# Designing a minibinder against a LAGLIDADG endonuclease

The target is a LAGLIDADG endonuclease, or possibly one domain of it, from an unclassified Gilsonvirus. The binder is a 68-residue miniprotein.

Target sequence: MNENDLSYIAGFFDGEGCAYVSNPKASNGKRYPRVLAKIAQNDREVLDWIAELFGFGKVYGKGDGTANMNIVFASKQARKFLTAVEPYLRVKKESVTEILDLHGREPM

Starting design: QLEHLSRAERIYLRVRDALGIEALMFVEGDVAIFEGEDIDVVVPLDGDDGEVSRRAVREIRRALRRAQ

Backbone model:
Amino acid sequence: MNENDLSYIAGFFDGEGCAYVSNPKASNGKRYPRVLAKIAQNDREVLDWIAELFGFGKVYGKGDGTANMNIVFASKQARKFLTAVEPYLRVKKESVTEILDLHGREPM
Amino acid sequence: QLEHLSRAERIYLRVRDALGIEALMFVEGDVAIFEGEDIDVVVPLDGDDGEVSRRAVREIRRALRRAQ
């Protein structure tokens, strides 16, 4: 994975992405704050490309054009994705840096 | 007391029973997320409980194979 691809994906995430901490109740009845990253996009081709490049990330949606497709990264994979794009972010850099400072960076 | 099993609980139990392993499961919007040793899997919740559970089992098995 090269710097040009990471820069592009960071710009794409700045425009279309969302990084946040989620704290839902897990199956054992306890809550565990975890990082999530999502990108919503009508064009599944770019989302499939991102998933292929990283080797992870779940692409899903209707696929019939009635709603956005999504790629979702969860937990450790979310931190890996965000860690990789963080240096190239502009719009969301501060918020992503805060999340990663608190929850830990995960190199590829 | 009557016990109300949520959809999430039903899916969790089916997946646990099929795999013979325990992973944490939680729901985030329209996906279920499974976490465990070598498991970090996102499963869309569209379809019935059986369909979702089979999808989850398939994806978790794939994740475990990739970890080898």

The site on the target spans a set of strands (Y20, S22, R34, L36, K38, N70, V72, A74), loops that include P24 to N28, Y32, K58, Y60 and S75, and the helical residues K76 and Q77. The binder meets it with three strands and parts of two helices.

The interfaces here are predicted and the binding changes computed from them, so nothing is measured. Each variant is built on the working design, the best one so far, and compared with it.

## Across the binder's sheet

Of the starting design and its V42D variant, the better predicted binder is the starting design, by far. In strand 3, the binder's V42 packs against the target's K58 and V72. With aspartate there, no reliable bound arrangement emerges. A plausible cause is the cost of burying a charge against valine, even with a lysine nearby.

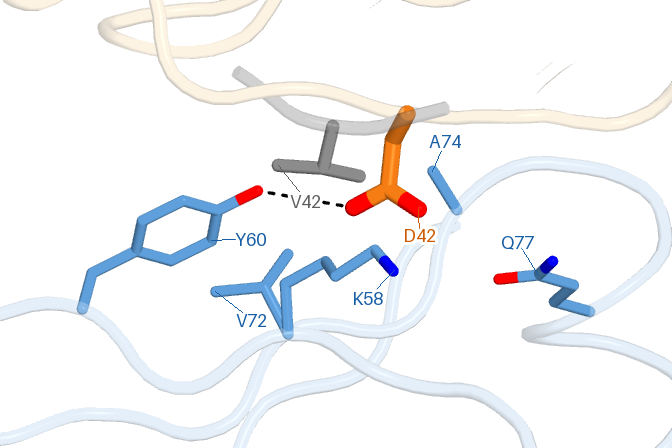
V42D near the target's K58, Y60 and V72, with the old side chain gray, the new one orange and target residues blue. In every panel, a dashed line is a polar contact in that particular model; the text goes by what most predictions agree on, which may be fewer bonds.

Should F26V and E35P be made, predicted recognition of the target deteriorates sharply. In strand 1, valine keeps the phenylalanine's contacts with the target's P24 and A26 but loses R34. In strand 2, proline gives up the glutamate's salt bridge to the target's R34 and its hydrogen bond to S75. Both edits withdraw from the same arginine, and their shares of the loss cannot be separated.

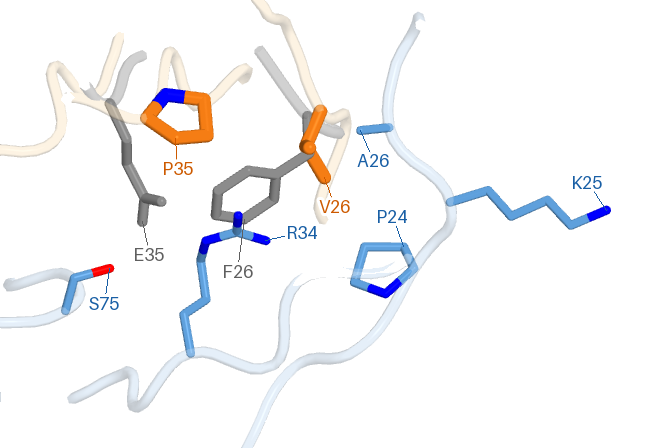
F26V and E35P with the target's P24, A26, R34 and S75.

After V31I and R55E, the binder is predicted to bind tighter. In strand 2, the larger isoleucine keeps contact with the target's Y60 and also reaches V72. In helix 2, an arginine with no lasting contact becomes a glutamate that forms a salt bridge with the target's K58. Either the added packing or the better charge match could be responsible. Both edits enter the working design.

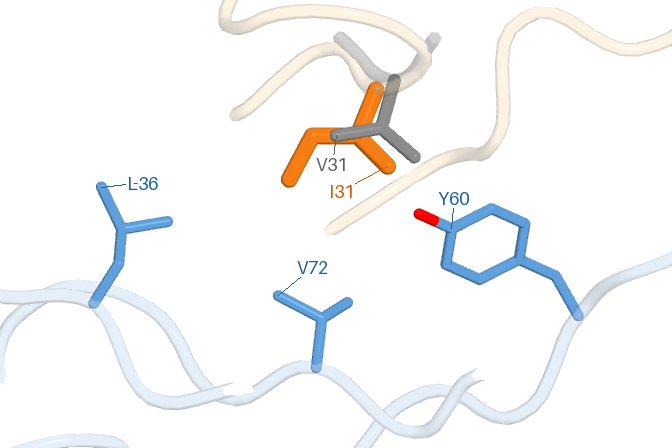
V31I with the target's L36, Y60 and V72.

## Strands 1 and 2

Between the working design and the E28S variant, the better predicted binder is the working design. Serine preserves the strand 1 glutamate's hydrogen bond to the target's S22 but no longer packs against L36. The hydrogen bond alone is apparently not all that glutamate offers.

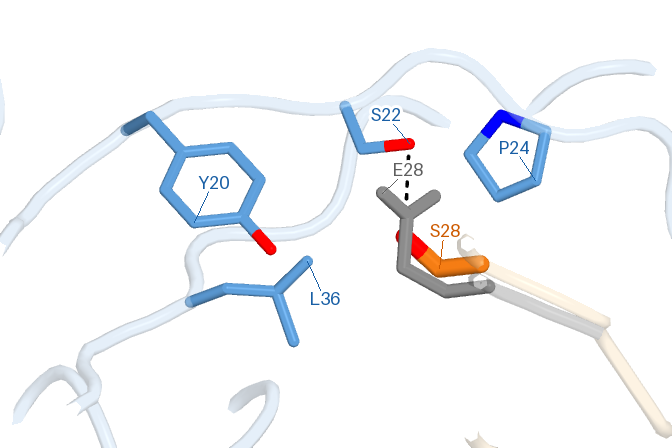
E28S with the target's Y20, S22 and L36.

If L24W is made, recognition is predicted to deteriorate. The leucine in strand 1 rests against the target's A26, N28 and Y32, while tryptophan keeps only N28. The broad, rigid ring seems to fit this loop less well.

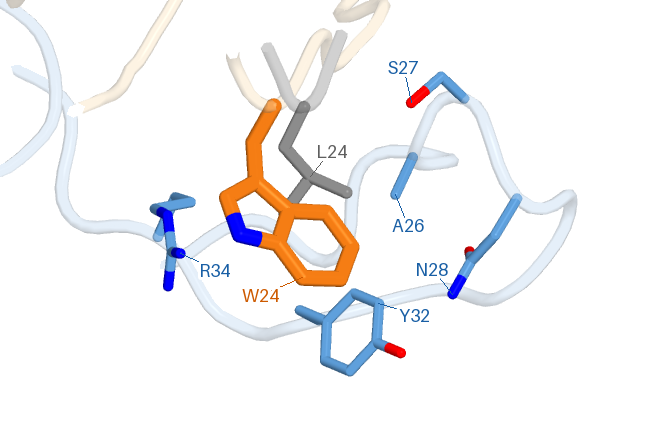
L24W with the target's A26, N28 and Y32.

With A23F and I31Y, the binder is expected to bind tighter. The binder's loop position 23 only grazes the target's S27, before and after. Tyrosine at 31 keeps the target's V72 but leaves Y60. The binder's D30 also lets go of Y60 and of the target's K38, while the binder's E55 gains packing and a hydrogen bond with Y60, and its E28 packs against the target's Y20. The benefit may lie in this rearrangement, though neither edit can be credited alone. Both are carried forward.

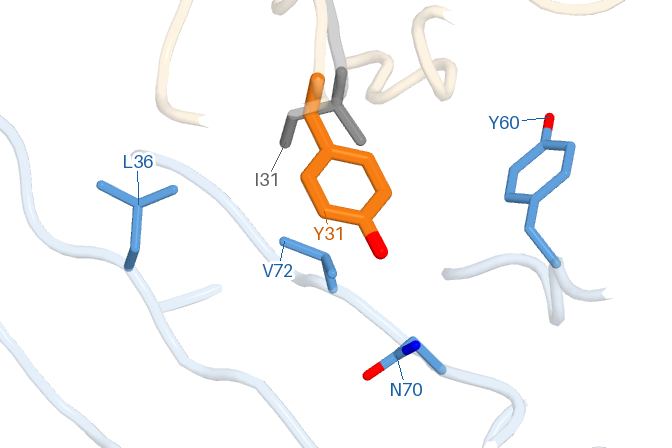
I31Y with the target's L36, Y60, N70 and V72.

Of the working design and the I33Y variant, the working design is the better predicted binder. Isoleucine in strand 2 touches only the target's A74, and tyrosine adds R34, L36 and V72. However, the binder's E28 loses its packing on the target's Y20 and L36, and its D40 loses a hydrogen bond to the target's K76 backbone. The ring may gain its contacts at its neighbours' expense.

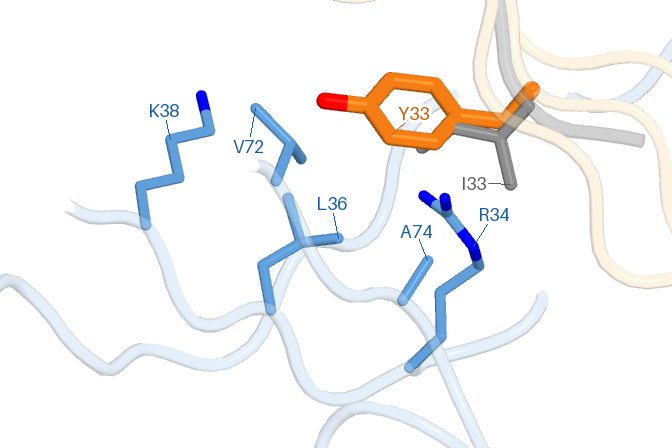
I33Y with the target's R34, L36, V72 and A74.

Should E28H and Y31I be made, modelled recognition declines. Histidine retains the glutamate's contacts and adds a hydrogen bond to the target's Y20. Isoleucine returns to the target's Y60, as does the binder's D30, while the binder's E55 loses that tyrosine. The local contacts do not explain the decline, but removing a negative charge or undoing the arrangement around Y60 could.

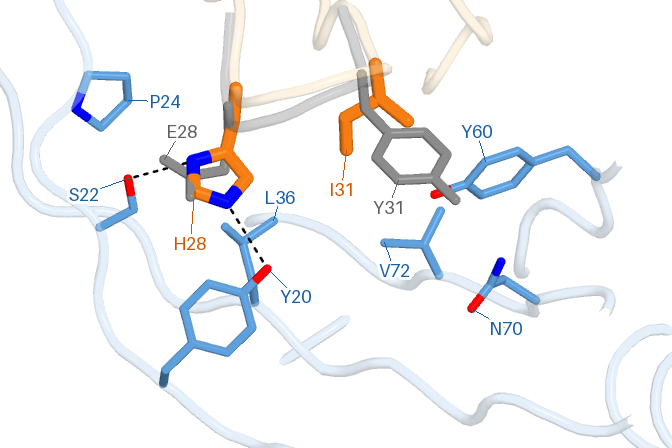
E28H and Y31I with the target's Y20, S22, L36, Y60 and V72.

## Helix 2 and the neighbouring strands

After E35I and E55K, the binder is predicted to bind far more loosely. The two glutamates form salt bridges with the target's R34 and K58 and hydrogen bonds with its S75 and Y60. The variant has no dependable predicted placement, perhaps because isoleucine cannot pair with arginine and the new lysine repels K58.

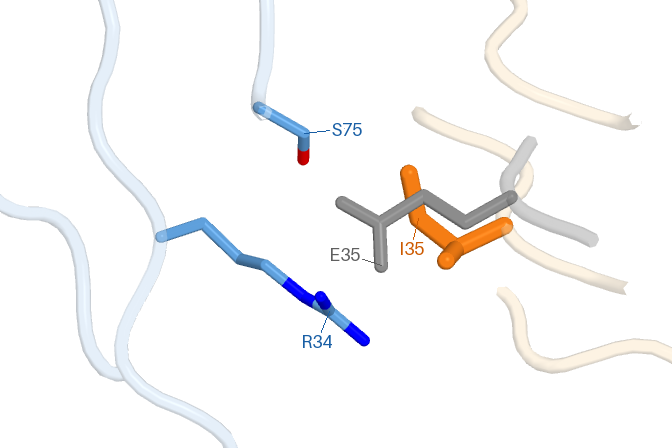
E35I with the target's R34 and S75.

Set against a variant carrying F26V and E55W, the working design is much the stronger predicted binder. Valine still touches the target's P24, A26 and R34 but loses Y32. Tryptophan packs against the target's Y60 without the glutamate's hydrogen bond or its salt bridge to K58. Both the smaller surface at 26 and the missing charge at 55 may matter.

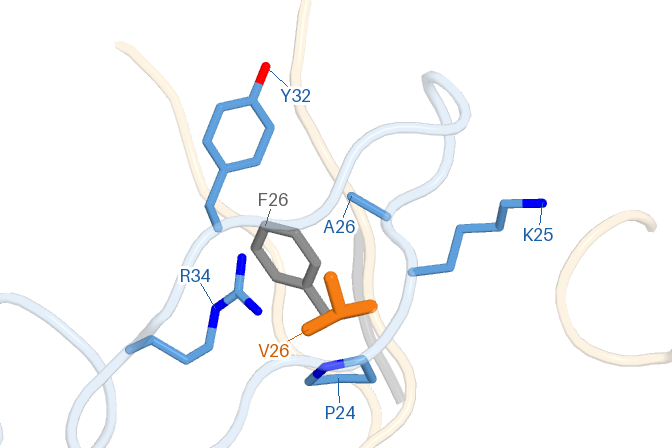
F26V with the target's P24, A26, Y32 and R34.

If E59S is made, predicted recognition falls steeply. This helix 2 glutamate packs against the target's K58 and forms a salt bridge with it, whereas serine makes no lasting contact. The binder's E55 also loses the target's Y60, suggesting that E59 helps hold this part of the helix in place.

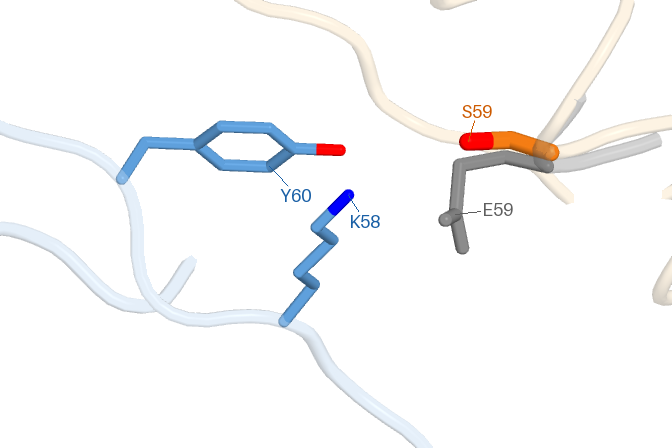
E59S with the target's K58 and Y60.

With F23L and E59D, the binder is expected to bind more loosely. Leucine, like phenylalanine, only brushes the target's S27. Aspartate keeps the salt bridge to the target's K58 but not the packing, and the binder's E55 and D40 lose hydrogen bonds to the target's Y60 and Q77, respectively. Reach may matter at 59 as well as charge, although F23L could contribute.

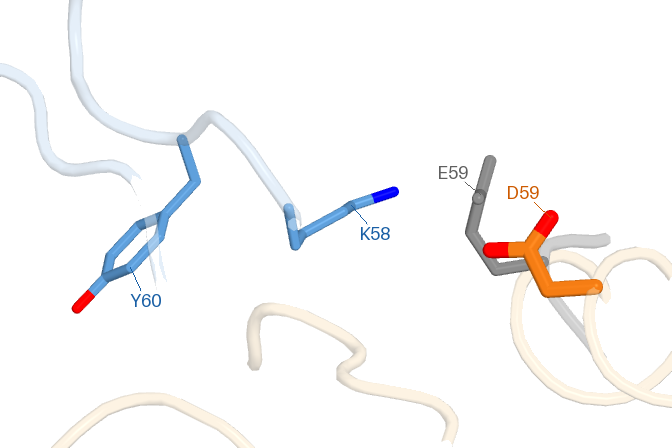
E59D with the target's K58 and Y60.

Of the working design and the L24A variant, the predictions strongly favor the working design. Leucine packs against the target's N28, while alanine merely skims S27. Taken with L24W, this suggests that the loop suits a medium-sized nonpolar side chain.

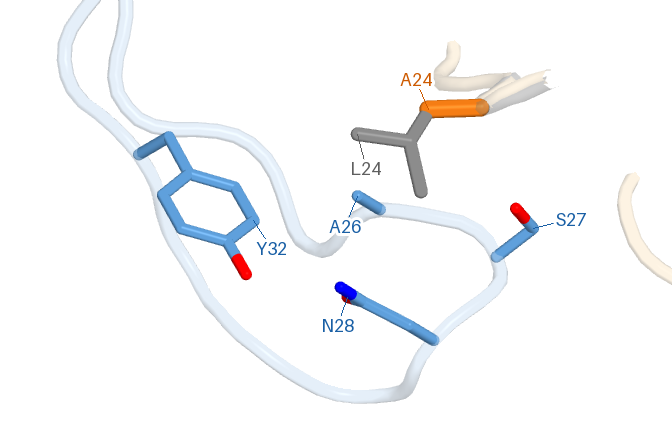
L24A with the target's A26, S27, N28 and Y32.

Should F26E and E55R be made, recognition is expected to deteriorate greatly. Phenylalanine lies against the target's P24, A26, Y32 and R34, and the glutamate at 55 engages its K58 and Y60. The variant yields no trustworthy complex. It plausibly suffers both from a charge on a packing surface and from an arginine facing K58.

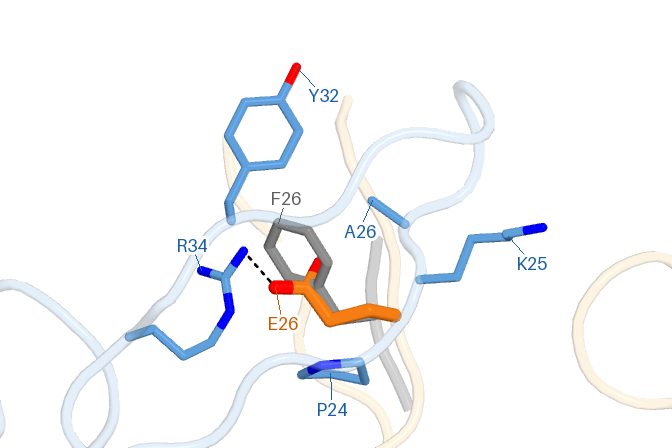
F26E with the target's P24, A26, Y32 and R34.

After Y31R, the binder is predicted to bind much more loosely. Arginine still packs against the target's V72, as tyrosine does, but brings a positive charge close to the target's K38. Repulsion is the probable cause.

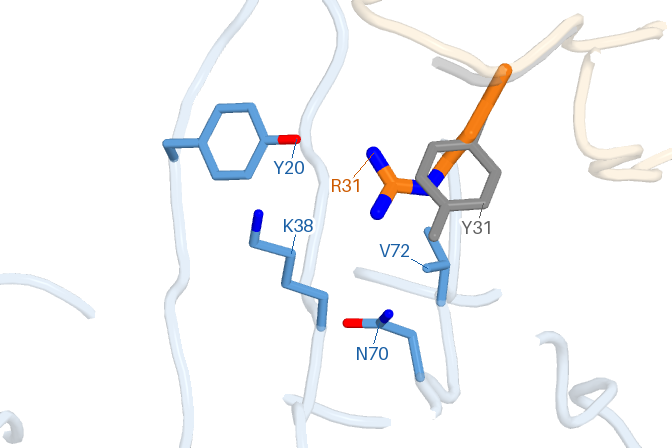
Y31R with the target's Y20, K38, N70 and V72.

## Strand 3

Between the working design and a variant with D40S and V42M, the working design is by far the better predicted binder. Serine keeps the main-chain hydrogen bond to the target's Q77, but loses the aspartate's packing there and its side-chain bonds to the K76 and Q77 backbone. Methionine retains the target's V72 and gains a backbone bond to Y60, but loses A74. The binder's E55 leaves Y60 too. Either edit could unsettle the strand.

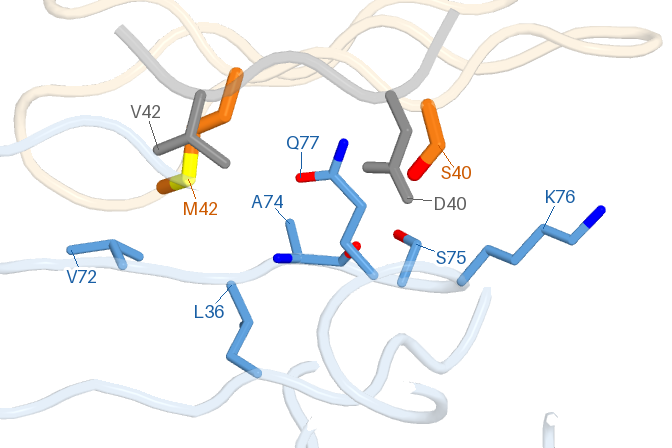
D40S and V42M with the target's V72, A74, K76 and Q77.

If V42T and R58E are made, modelled recognition deteriorates severely. The binder's position 58, in helix 2, has no lasting target contact in either form. Threonine gains a backbone hydrogen bond to the target's Y60 but loses the valine's packing on V72 and A74, and the binder's E55 again leaves Y60. Threonine is close to valine in shape, so its polarity is a likely culprit, though an indirect effect of R58E is possible.

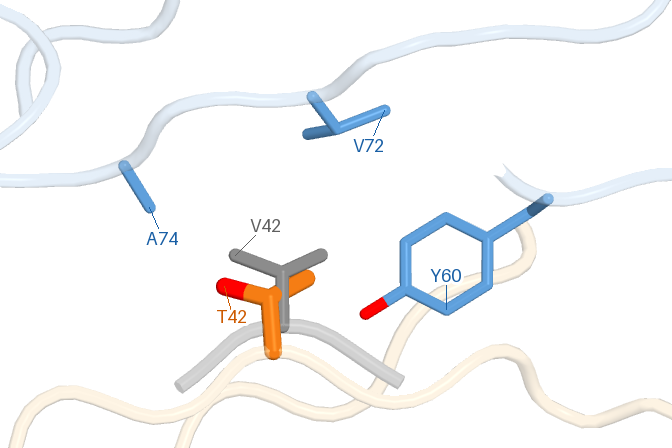
V42T with the target's Y60, V72 and A74.

After D40N, the binder is expected to bind tighter. Asparagine keeps the packing and hydrogen bonds with the target's Q77, and trades a bond to the K76 backbone for one to the A74 backbone. Its amide can donate as well as accept hydrogen bonds, which may suit this stretch of main chain better than a carboxylate. The edit is kept.

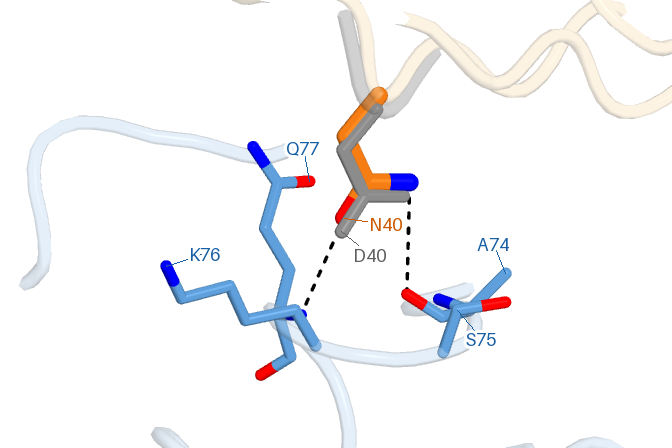
D40N with the target's A74, S75, K76 and Q77.

## The whole interface

The best design carries A23F, V31Y, D40N and R55E. It is predicted to bind far better than the starting design, with a confidently modelled interface.

Final design: QLEHLSRAERIYLRVRDALGIEFLMFVEGDYAIFEGEDINVVVPLDGDDGEVSREAVREIRRALRRAQ

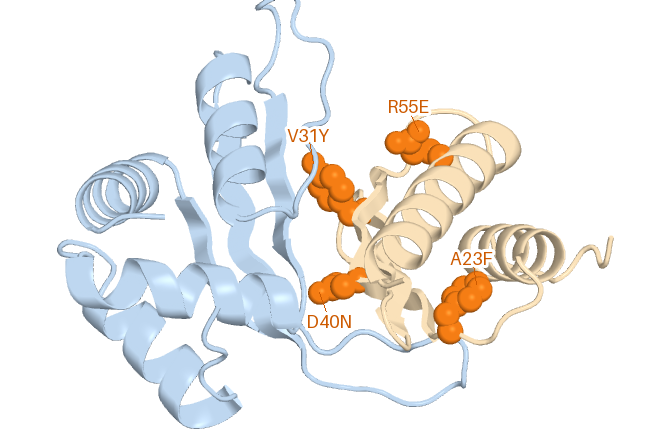
The final complex, with the target pale blue, the binder pale orange and the side chains that differ from the start as orange spheres.

The predictions favor a binder that combines fitted nonpolar side chains with acids facing the target's basic residues. Along the target's P24 to Y32 loop, they favor leucine at binder position 24 and phenylalanine at 26, beside the backbone hydrogen bonds from the binder's M25 to the target's S27. Over the target's V72 and A74, they favor tyrosine at 31, isoleucine at 33 and valine at 42.

Among polar positions, the preference is for glutamates at binder 55 and 59 by the target's K58, at 35 by its R34 and S75, and at 28 by its S22 and L36. Asparagine at 40 suits the target's backbone around A74 and Q77. The evidence for 26, 35, 55 and tyrosine at 31 over isoleucine comes from paired edits and is less direct, and phenylalanine at 23 has no clear interface role.

The predictions disfavor positive charge near the target's K38 or K58, polar side chains at binder position 42, shortened side chains at 24, 28 or 59, and large rings at 24 or 33, even where a ring touches more of the target.